Researcher: The target is a DUF2262 domain-containing protein from Tautonia, possibly just one domain of it: MSEHEAIDDPVLGRLRWDAVRGEWVFAFTVPSGKSVRVGITPEDSRLPLEHQGLTEIRDCVSWIVINEPSIRAFIADHMFEGWKSGWYDEEIDEVITKEGFQEAISMSGVSILEDRVATLYYNDAGLFGGHAIVLSVRGRGEHFIDEPQLWG

The starting nanobody, numbered sequentially along its chain, is: QVQLVESGGGLVQAGGSLRLSCAASRRTFDAPFMAWFRQAPGKEREFVAKIIRVGDRTTYGDSVKGRFTISRDNAEYLVYLQMDSLKPEDTAVYYCAAESVRSGGTDVDFVYYWGQGTQVTVSS

The predicted pose of the binder on its target:
Amino acid sequence: MSEHEAIDDPVLGRLRWDAVRGEWVFAFTVPSGKSVRVGITPEDSRLPLEHQGLTEIRDCVSWIVINEPSIRAFIADHMFEGWKSGWYDEEIDEVITKEGFQEAISMSGVSILEDRVATLYYNDAGLFGGHAIVLSVRGRGEHFIDEPQLWG
Amino acid sequence: QVQLVESGGGLVQAGGSLRLSCAASRRTFDAPFMAWFRQAPGKEREFVAKIIRVGDRTTYGDSVKGRFTISRDNAEYLVYLQMDSLKPEDTAVYYCAAESVRSGGTDVDFVYYWGQGTQVTVSS
């Protein structure tokens, strides 16, 4: 149980150990060019990550990447009206549509604590005073298991 | 207002047990996860245990797995760390932490709210 050497995965890319957070870290790039940080908390950090459901992790990350637009739509479905009624300030905010809200927010981080559950962190584009938008999803089965909430 | 307060530290002989408690405000207790870290003299802060809000799932650092158990009491806004089979190597200041994030620019900043820490000393 010594150093955690970096891992080169054919699907996830290069993963490095982050001792402060206790997770394996890599990044993927969304079509806009933005890098999204992913942290994977292993079930047992003494074992090679390959023995801890790496196929399931790859599947979870792939689902998130492919379905990111649907995830943003889900967030907008749950939060746009609340933003309009509770956060919009006609003196400083532009009027935006639900689609504009959806396009403005962006995924910035992912934390996978189990191979089937991920916490997603979205930048709020200033719409919620610098609070992050946080949502948990499952990589398999019923994907949307939580409603998005403000955090921070 | 103070967000996290640890208690339950002390002096214990090797092989013994202690239970640490972390009192959180209601808002801080709703964090995506709560965790315990520790810091021994001259060493960097080390991850000990994490419990996530969704499903109360847990994970542990290598050196404590099988000996330590993290749990939460949702009614009292408490997080516990049950430490069994203690070793002198477990001597450290133990910190309760809650993940907090802020959105800024085009990204998010991950920060932890930290307690003030509680000393655990394990004698041989």
């Amino acid at each position: 149980m010594s150093e955690h050497e970096a891992i080169d995965d054919p699907v996830l890319g290069r993963l490095r150990w982050d001792a402060v957070r206790g997770e394996w870290v890599f990044a993927f790039t969304v079509p806009s060019g933005k890098s999204v940080r992913v942290g994977i908390t292993p079930e047992d950090s003494r074992l090679p990550l390959e023995h801890q459901g790496l196929t399931e992790i790859r599947d979870c990350v792939s689902w998130i990447v492919i379905n990111e637009p649907s995830i943003r739509a889900f967030i907008a479905d749950h939060m746009f009206e609340g933003w309009k009624s509770g956060w919009y300030d006609e003196e400083i905010d532009e009027v935006i549509t639900k689609e504009g809200f959806q396009e403005a927010i962006s995924m910035s981080g992912v934390s996978i604590l189990e191979d089937r559950v991920a916490t997603l962190y979205y930048n709020d584009a200033g719409l919620f005073g610098g609070h992050a938008i946080v949502l948990s999803v499952r990589g398999r089965g019923e994907h949307f298991i939580d409603e998005p909430q403000l955090w921070g | 207002q103070v967000q996290l307060v640890e208690s339950g530290g002390g002096l214990v002989q090797a092989g013994g047990s202690l239970r640490l408690s972390c009192a959180a405000s209601r808002r801080t207790f709703d964090a995506p996860f709560m965790a315990w870290f520790r810091q021994a003299p001259g060493k960097e802060r080390e991850f000990v245990a994490k419990i996530i809000r969704v499903g109360d799932r847990t994970t542990y650092g290598d050196s404590v797995k099988g000996r330590f158990t993290i749990s939460r009491d949702n009614a009292e806004y408490l997080v516990y760390l049950q430490m069994d089979s203690l070793k002198p190597e477990d001597t450290a200041v133990y910190y309760c932490a809650a993940e907090s994030v802020r959105s800024g620019g085009t990204d998010v900043d991950f920060v932890y709210y930290w307690g003030q820490g509680t000393q655990v000393t394990v004698s041989s």

Modeller: Every structure and binding outcome here is computed rather than measured.

Researcher: Which way does affinity move with Arg102Trp + Gly104Tyr in CDR3?

Modeller: Upward, as predicted, so this becomes the running best. The starting design has no reliable modelled placement on the target. Now Trp102 lies against the target's Gly130, His131 and Gly152, while Tyr104 only grazes target Asn123. A broad ring plausibly suits the exposed backbone around glycines, but this step cannot divide the credit.

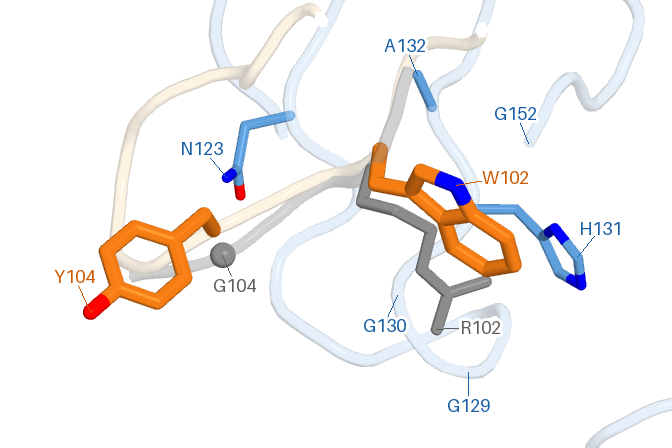
Arg102Trp + Gly104Tyr near target Asn123, Gly130, His131 and Gly152, with old side chains gray, new ones orange and target residues blue. These views use one predicted model apiece and draw its polar contacts as dashes; a bond that most other predictions lack is treated as absent in the text.

Researcher: Up, down or flat: how does Ser103Gln + Tyr112Met, also in CDR3, affect binding?

Modeller: Sharply down in the prediction. In the running best, Ser103 nestles against target Asn123 and Gly130 and hydrogen-bonds with Asp124 and the neighbouring backbone, while Tyr112 brushes target Val20 and Arg21. The variant has no dependable pose. Glutamine may be too long for that niche, though either swap could be responsible.

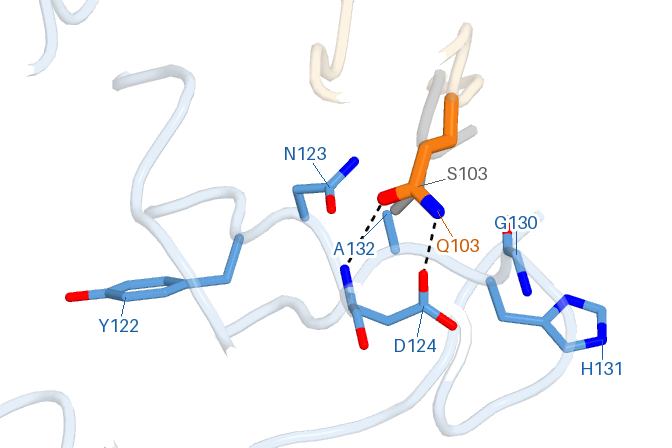
Ser103Gln near target Asn123, Asp124, Gly130 and His131.

Researcher: Suppose Ser103Ala + Val108Ile were present in CDR3. Would the binder be poorer?

Modeller: No, it is predicted to be about as good, and the running best stands. Ala103 gives up the hydrogen bonds to target Asp124 and His131 but keeps the snug fit and the backbone bond to Gly130. Ile108 meets target Ser108 and Tyr121 as valine does, and binder Lys50 gains contact with target Thr41. Smallness may matter more at 103 than the hydroxyl.

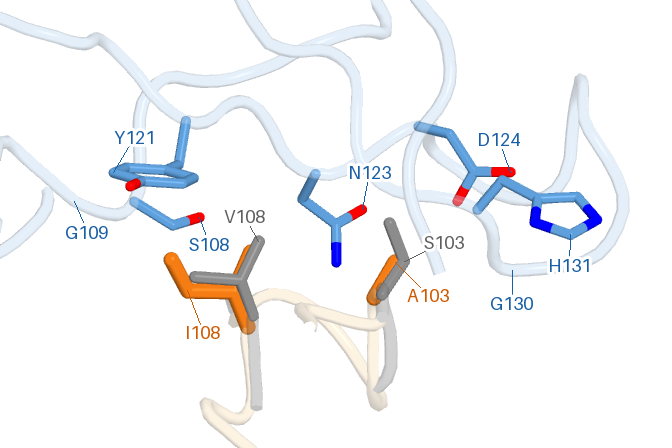
Ser103Ala + Val108Ile near target Ser108, Tyr121, Asn123 and Gly130.

Researcher: Does Tyr104Asp + Phe110Trp in CDR3 favour or disfavour binding?

Modeller: It disfavours predicted binding, and the placement becomes uncertain. Tyr104 has only its light touch on target Asn123 to lose, whereas Phe110 rests against target Arg21 and Tyr121. Tryptophan might crowd that spot, or the new charge might disturb the loop.

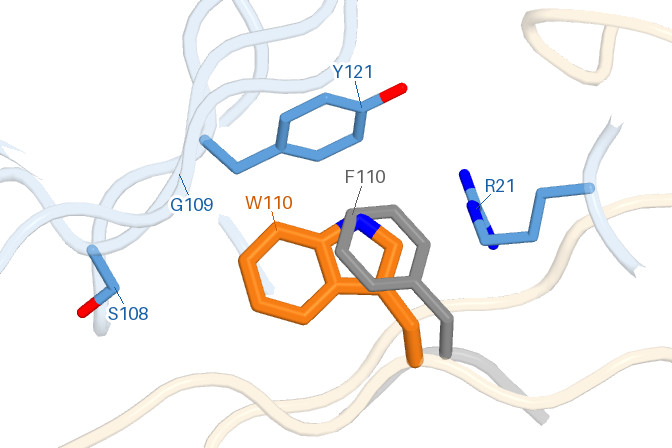
Phe110Trp near target Arg21 and Tyr121.

Researcher: I'm tempted to drop Ile52Tyr, in CDR2. Would I miss a better binder?

Modeller: Yes, keep it; it is predicted to bind better and becomes the running best. Tyrosine preserves isoleucine's contact with target Leu113 and adds a hydrogen bond to Thr41, so a ring with a polar tip seems to suit this mixed surface. Elsewhere, binder Pro32 meets target Tyr121, binder Phe33 meets target Arg21, and binder Lys50 forms a salt bridge with target Glu23. Binder Val108 loses touch with Tyr121.

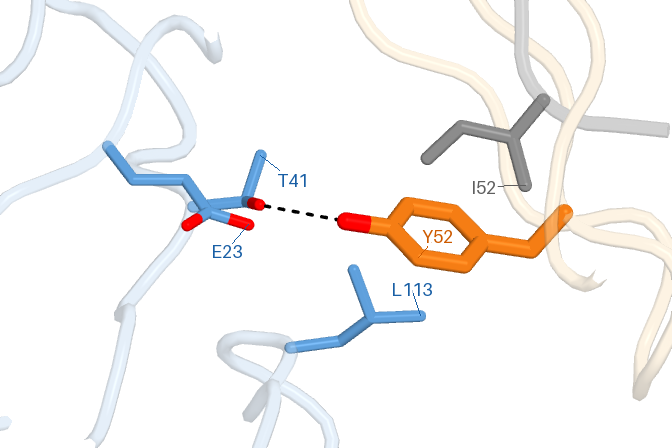
Ile52Tyr near target Glu23, Thr41 and Leu113.

Researcher: Where does affinity go with Arg57Tyr in CDR2 + Val108Trp in CDR3?

Modeller: Steeply downward in the model, with no trustworthy pose. In the running best, Arg57 lies along target Leu113 and forms a salt bridge with Asp115, and Val108 sits against target Ser108. One swap removes a charge and the other adds considerable bulk, so either could do the damage.

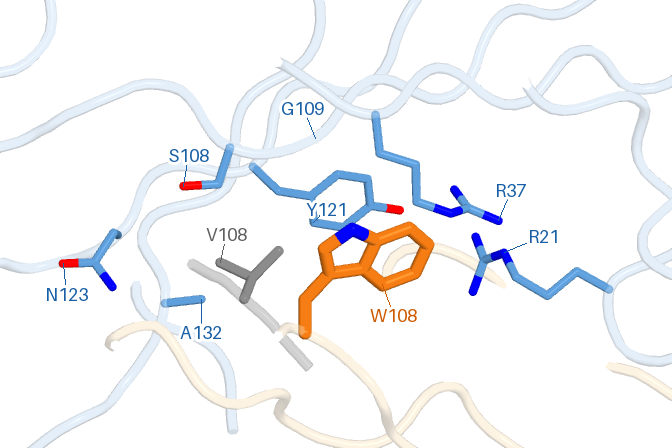
Val108Trp laid onto the earlier design's pose, near target Ser108, Tyr121 and Asn123.

Researcher: And Val108Trp alone: up, down or flat?

Modeller: Far down, by prediction. This swap is enough to leave the binder without a clear placement. Since isoleucine is tolerated in an earlier pair, the space beside target Ser108 probably accepts a modest branched side chain but not a double ring.

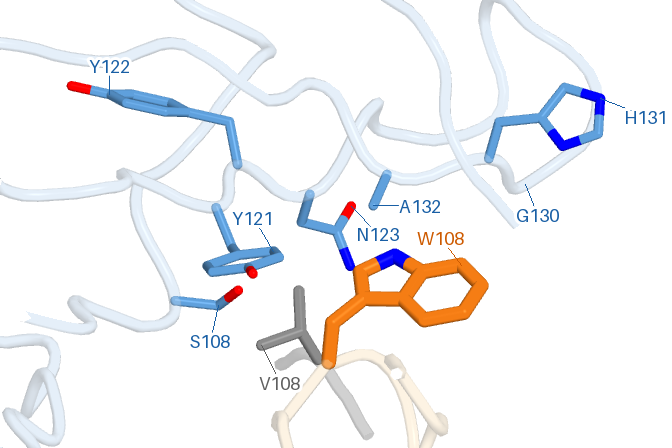
Val108Trp near target Ser108, Tyr121 and Asn123.

Researcher: With Val108Trp + Phe110Glu, would the binder be poorer?

Modeller: Yes, predicted to be much poorer, again without a settled pose. Glutamate could in principle pair with target Arg21, but it removes the ring that lies against Arg21 and Tyr121. It does not rescue Trp108, and its own effect remains hidden.

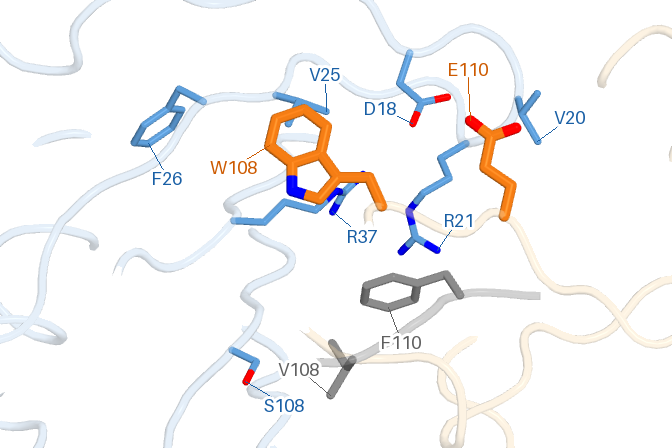
Val108Trp + Phe110Glu laid onto the earlier design's pose, near target Arg21, Arg37 and Ser108.

Researcher: Does Arg57Tyr by itself favour or disfavour binding?

Modeller: It strongly disfavours binding in the prediction, and no convincing complex forms. Arginine offers a long hydrocarbon stem to target Leu113 and a positive tip to Asp115. Tyrosine might supply the nonpolar contact but cannot make the salt bridge, which suggests this acidic loop wants the charge.

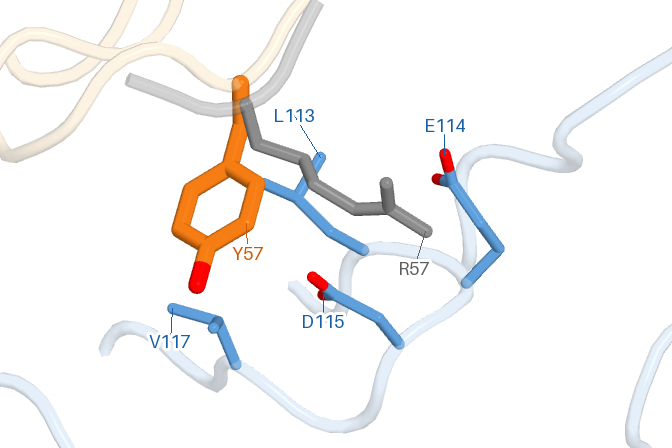
Arg57Tyr near target Leu113, Glu114 and Asp115.

Researcher: Would leaving out Arg53Lys, in CDR2, mean missing a better binder?

Modeller: No, predicted binding is about the same, so the running best stays. Arginine's salt bridge with target Asp146 gives way to a lysine hydrogen bond with Gln149. Either the new bond compensates or the bridge is worth little.

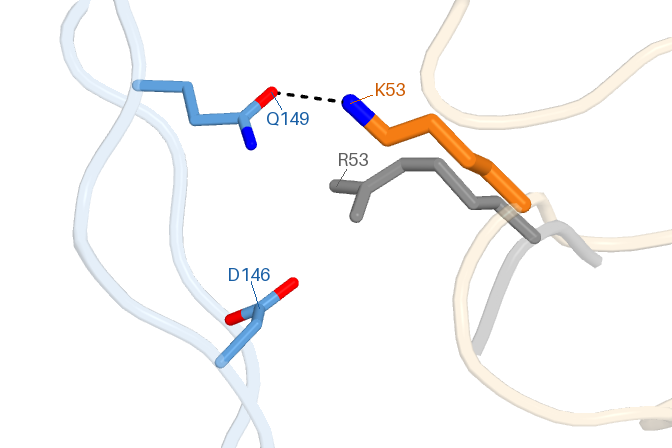
Arg53Lys near target Asp146 and Gln149.

Researcher: Which direction does affinity take with Arg53Lys + Tyr112Ala?

Modeller: A large predicted fall, with no reliable pose. Arg53Lys alone is neutral, so suspicion falls on losing Tyr112. Its faint contact with target Val20 and Arg21 hardly explains so much. The ring may support CDR3's shape, which would also fit the decline in the step containing Tyr112Met.

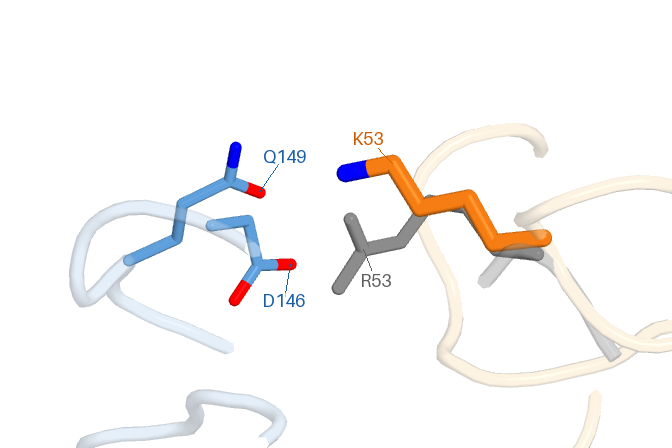
Arg53Lys laid onto the earlier design's pose, near target Asp146 and Gln149.

Researcher: Is binding up, down or flat with Trp102Arg + Thr106Gly in CDR3?

Modeller: Well down, as computed, and the placement is again doubtful. The variant removes the ring lying against target His131 and Gly152. Thr106 hydrogen-bonds through its backbone to target Lys34 and Ser108. Glycine retains those backbone atoms but may make the loop too flexible. The two effects aren't separated here.

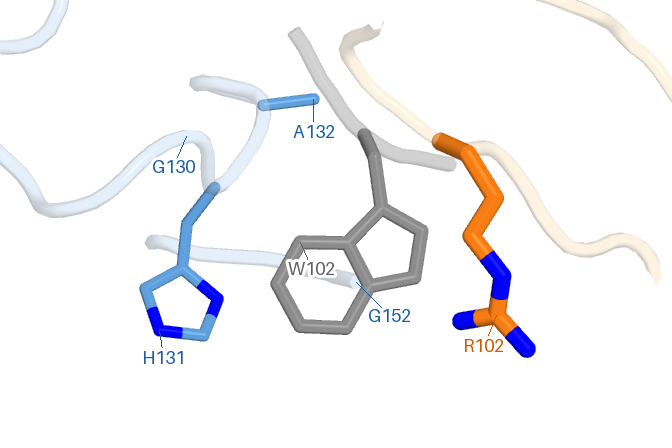
Trp102Arg near target Gly130, His131 and Gly152.

Researcher: Suppose we have Tyr52Leu + Trp102Arg. Is that a poorer binder?

Modeller: Yes, a poorer one by prediction, though it keeps a pose. Leu52 still touches target Leu113 but cannot hydrogen-bond to Thr41. Arg102 retains contact with target Gly152 and bonds to the backbone of Gly129, but loses His131. Binder Thr106 also loses its bond to target Ser108. Both aromatic rings may matter, although neither swap is isolated.

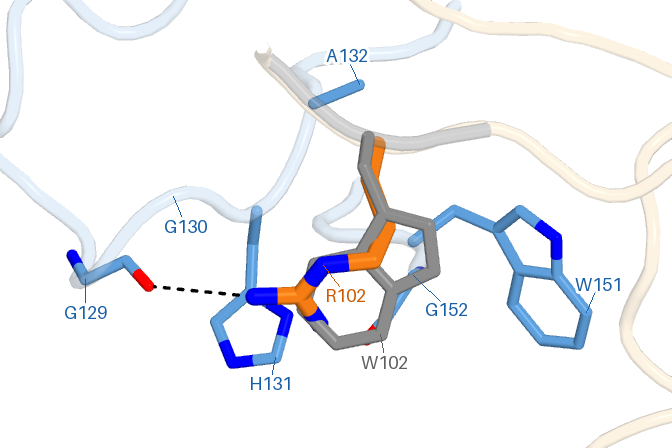
Trp102Arg near target Gly129, His131 and Gly152.

Researcher: Does Arg53Lys + Val111Leu, the latter in CDR3, favour or disfavour binding?

Modeller: It greatly favours predicted binding and becomes the running best. Lys53 gives up the bridge to target Asp146 and only skims Gln149, and neither valine nor leucine at 111 holds a lasting target contact. Elsewhere, binder Tyr52 gains target Ser111, and binder Ser100 hydrogen-bonds to the backbone of target Gly152, although binder Lys65 comes near the like-charged target Arg46. Because Arg53Lys alone is neutral, Leu111 or the combination seems responsible, perhaps by settling CDR3. Direct contacts at the swapped positions don't explain it.

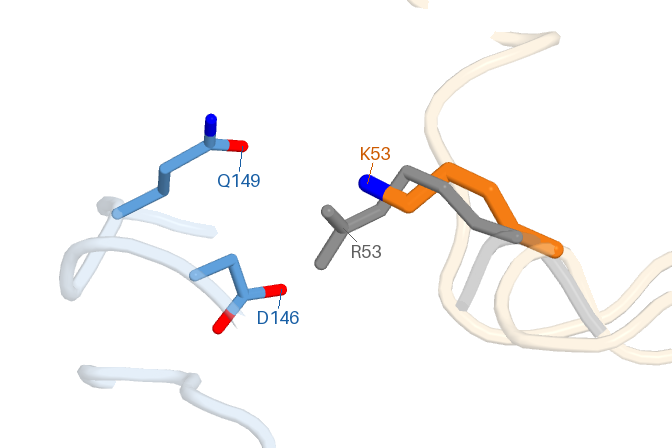
Arg53Lys near target Asp146 and Gln149.

Researcher: If I skip Tyr52Gly, do I miss a better binder?

Modeller: No, drop it; predicted binding declines steeply. Tyr52 covers target Thr41, Ser111 and Leu113 and hydrogen-bonds to Thr41, whereas glycine holds on to none of them. Binder Phe33 shifts onto Ser111 and Leu113, apparently filling the gap, but leaves target Arg21. Binder Ser100 also loses its bond to target Gly152. This single swap shows how much the modelled interface depends on position 52.

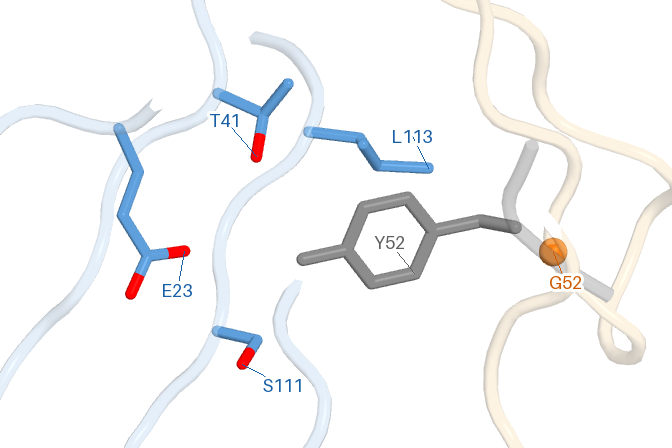
Tyr52Gly near target Thr41, Ser111 and Leu113.

Researcher: Which way does affinity move with Thr106Asp?

Modeller: It stays put in the prediction, and the running best is unchanged. Aspartate keeps the backbone hydrogen bonds to target Lys34 and Ser108, consistent with the main chain doing the work here. Binder Ser103 loses its bond to target His131, while binder Lys65 moves away from target Arg46.

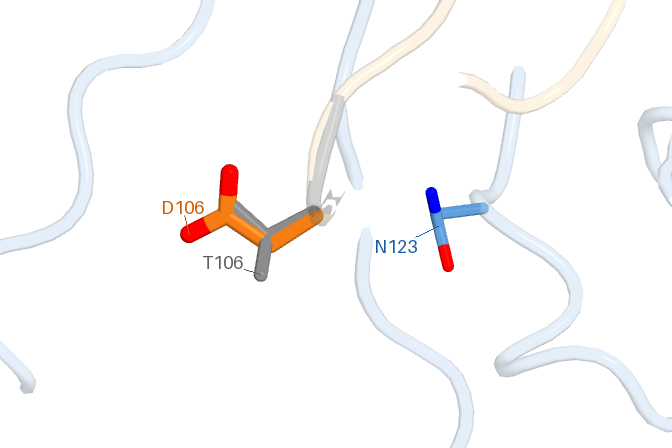
Thr106Asp near target Asn123.

Researcher: Up, down or flat for Asp30Tyr in CDR1 + Arg57Asn?

Modeller: Heavily down in the model, with no credible placement. In the running best, Asp30 rests against target Trp151, and Arg57 lies along target Leu113 and Glu114, its salt bridge now going to Glu114. Short, neutral asparagine cannot replace that bridge. This fits the Arg57Tyr result, but Tyr30 may contribute too.

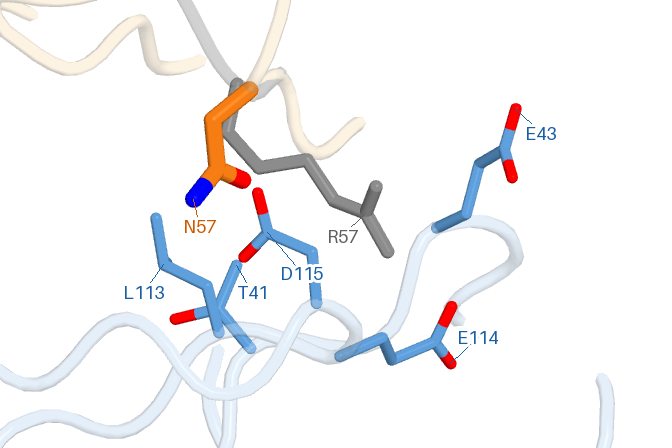
Arg57Asn laid onto the earlier design's pose, near target Leu113, Glu114 and Asp115.

Researcher: Which design is best overall?

Modeller: The one carrying Ile52Tyr + Arg53Lys + Arg102Trp + Gly104Tyr + Val111Leu. It is predicted to bind far better than the start, with a confidently modelled interface: QVQLVESGGGLVQAGGSLRLSCAASRRTFDAPFMAWFRQAPGKEREFVAKIYKVGDRTTYGDSVKGRFTISRDNAEYLVYLQMDSLKPEDTAVYYCAAESVWSYGTDVDFLYYWGQGTQVTVSS

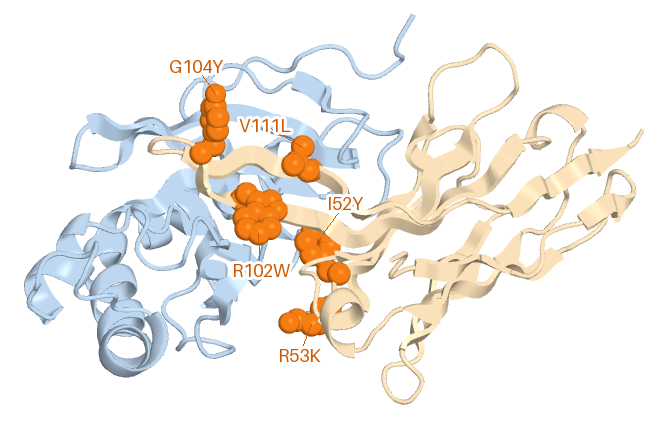
The whole final complex, with the target pale blue, the binder pale orange and side chains that differ from the start as orange spheres.

Researcher: What does this target want from a binder?

Modeller: In CDR2, the predictions favour tyrosine at 52, spanning target Thr41 and Leu113, and a long, positive side chain at 57 for the acidic loop at target Glu114 and Asp115. Either arginine or lysine serves at 53.

In CDR3, they favour tryptophan at 102 against target His131 and Gly152, a small residue at 103, and a modest branched one at 108. Position 106 accepts threonine or aspartate. Phe110, Leu111 and Tyr112 look worth keeping, though that evidence comes from paired swaps, and Leu111 seems to act indirectly.

Untested contacts complete the modelled interface: binder Lys50 and Glu99 form salt bridges with target Glu23 and Arg21 respectively, and binder Pro32 and Val101 lie against target Tyr121 and Trp151.

The predictions argue most clearly against glycine at 52, tyrosine at 57 and tryptophan at 108. Less certainly, they discourage lengthening 103, putting glycine at 106, or removing the rings at 102 and 112.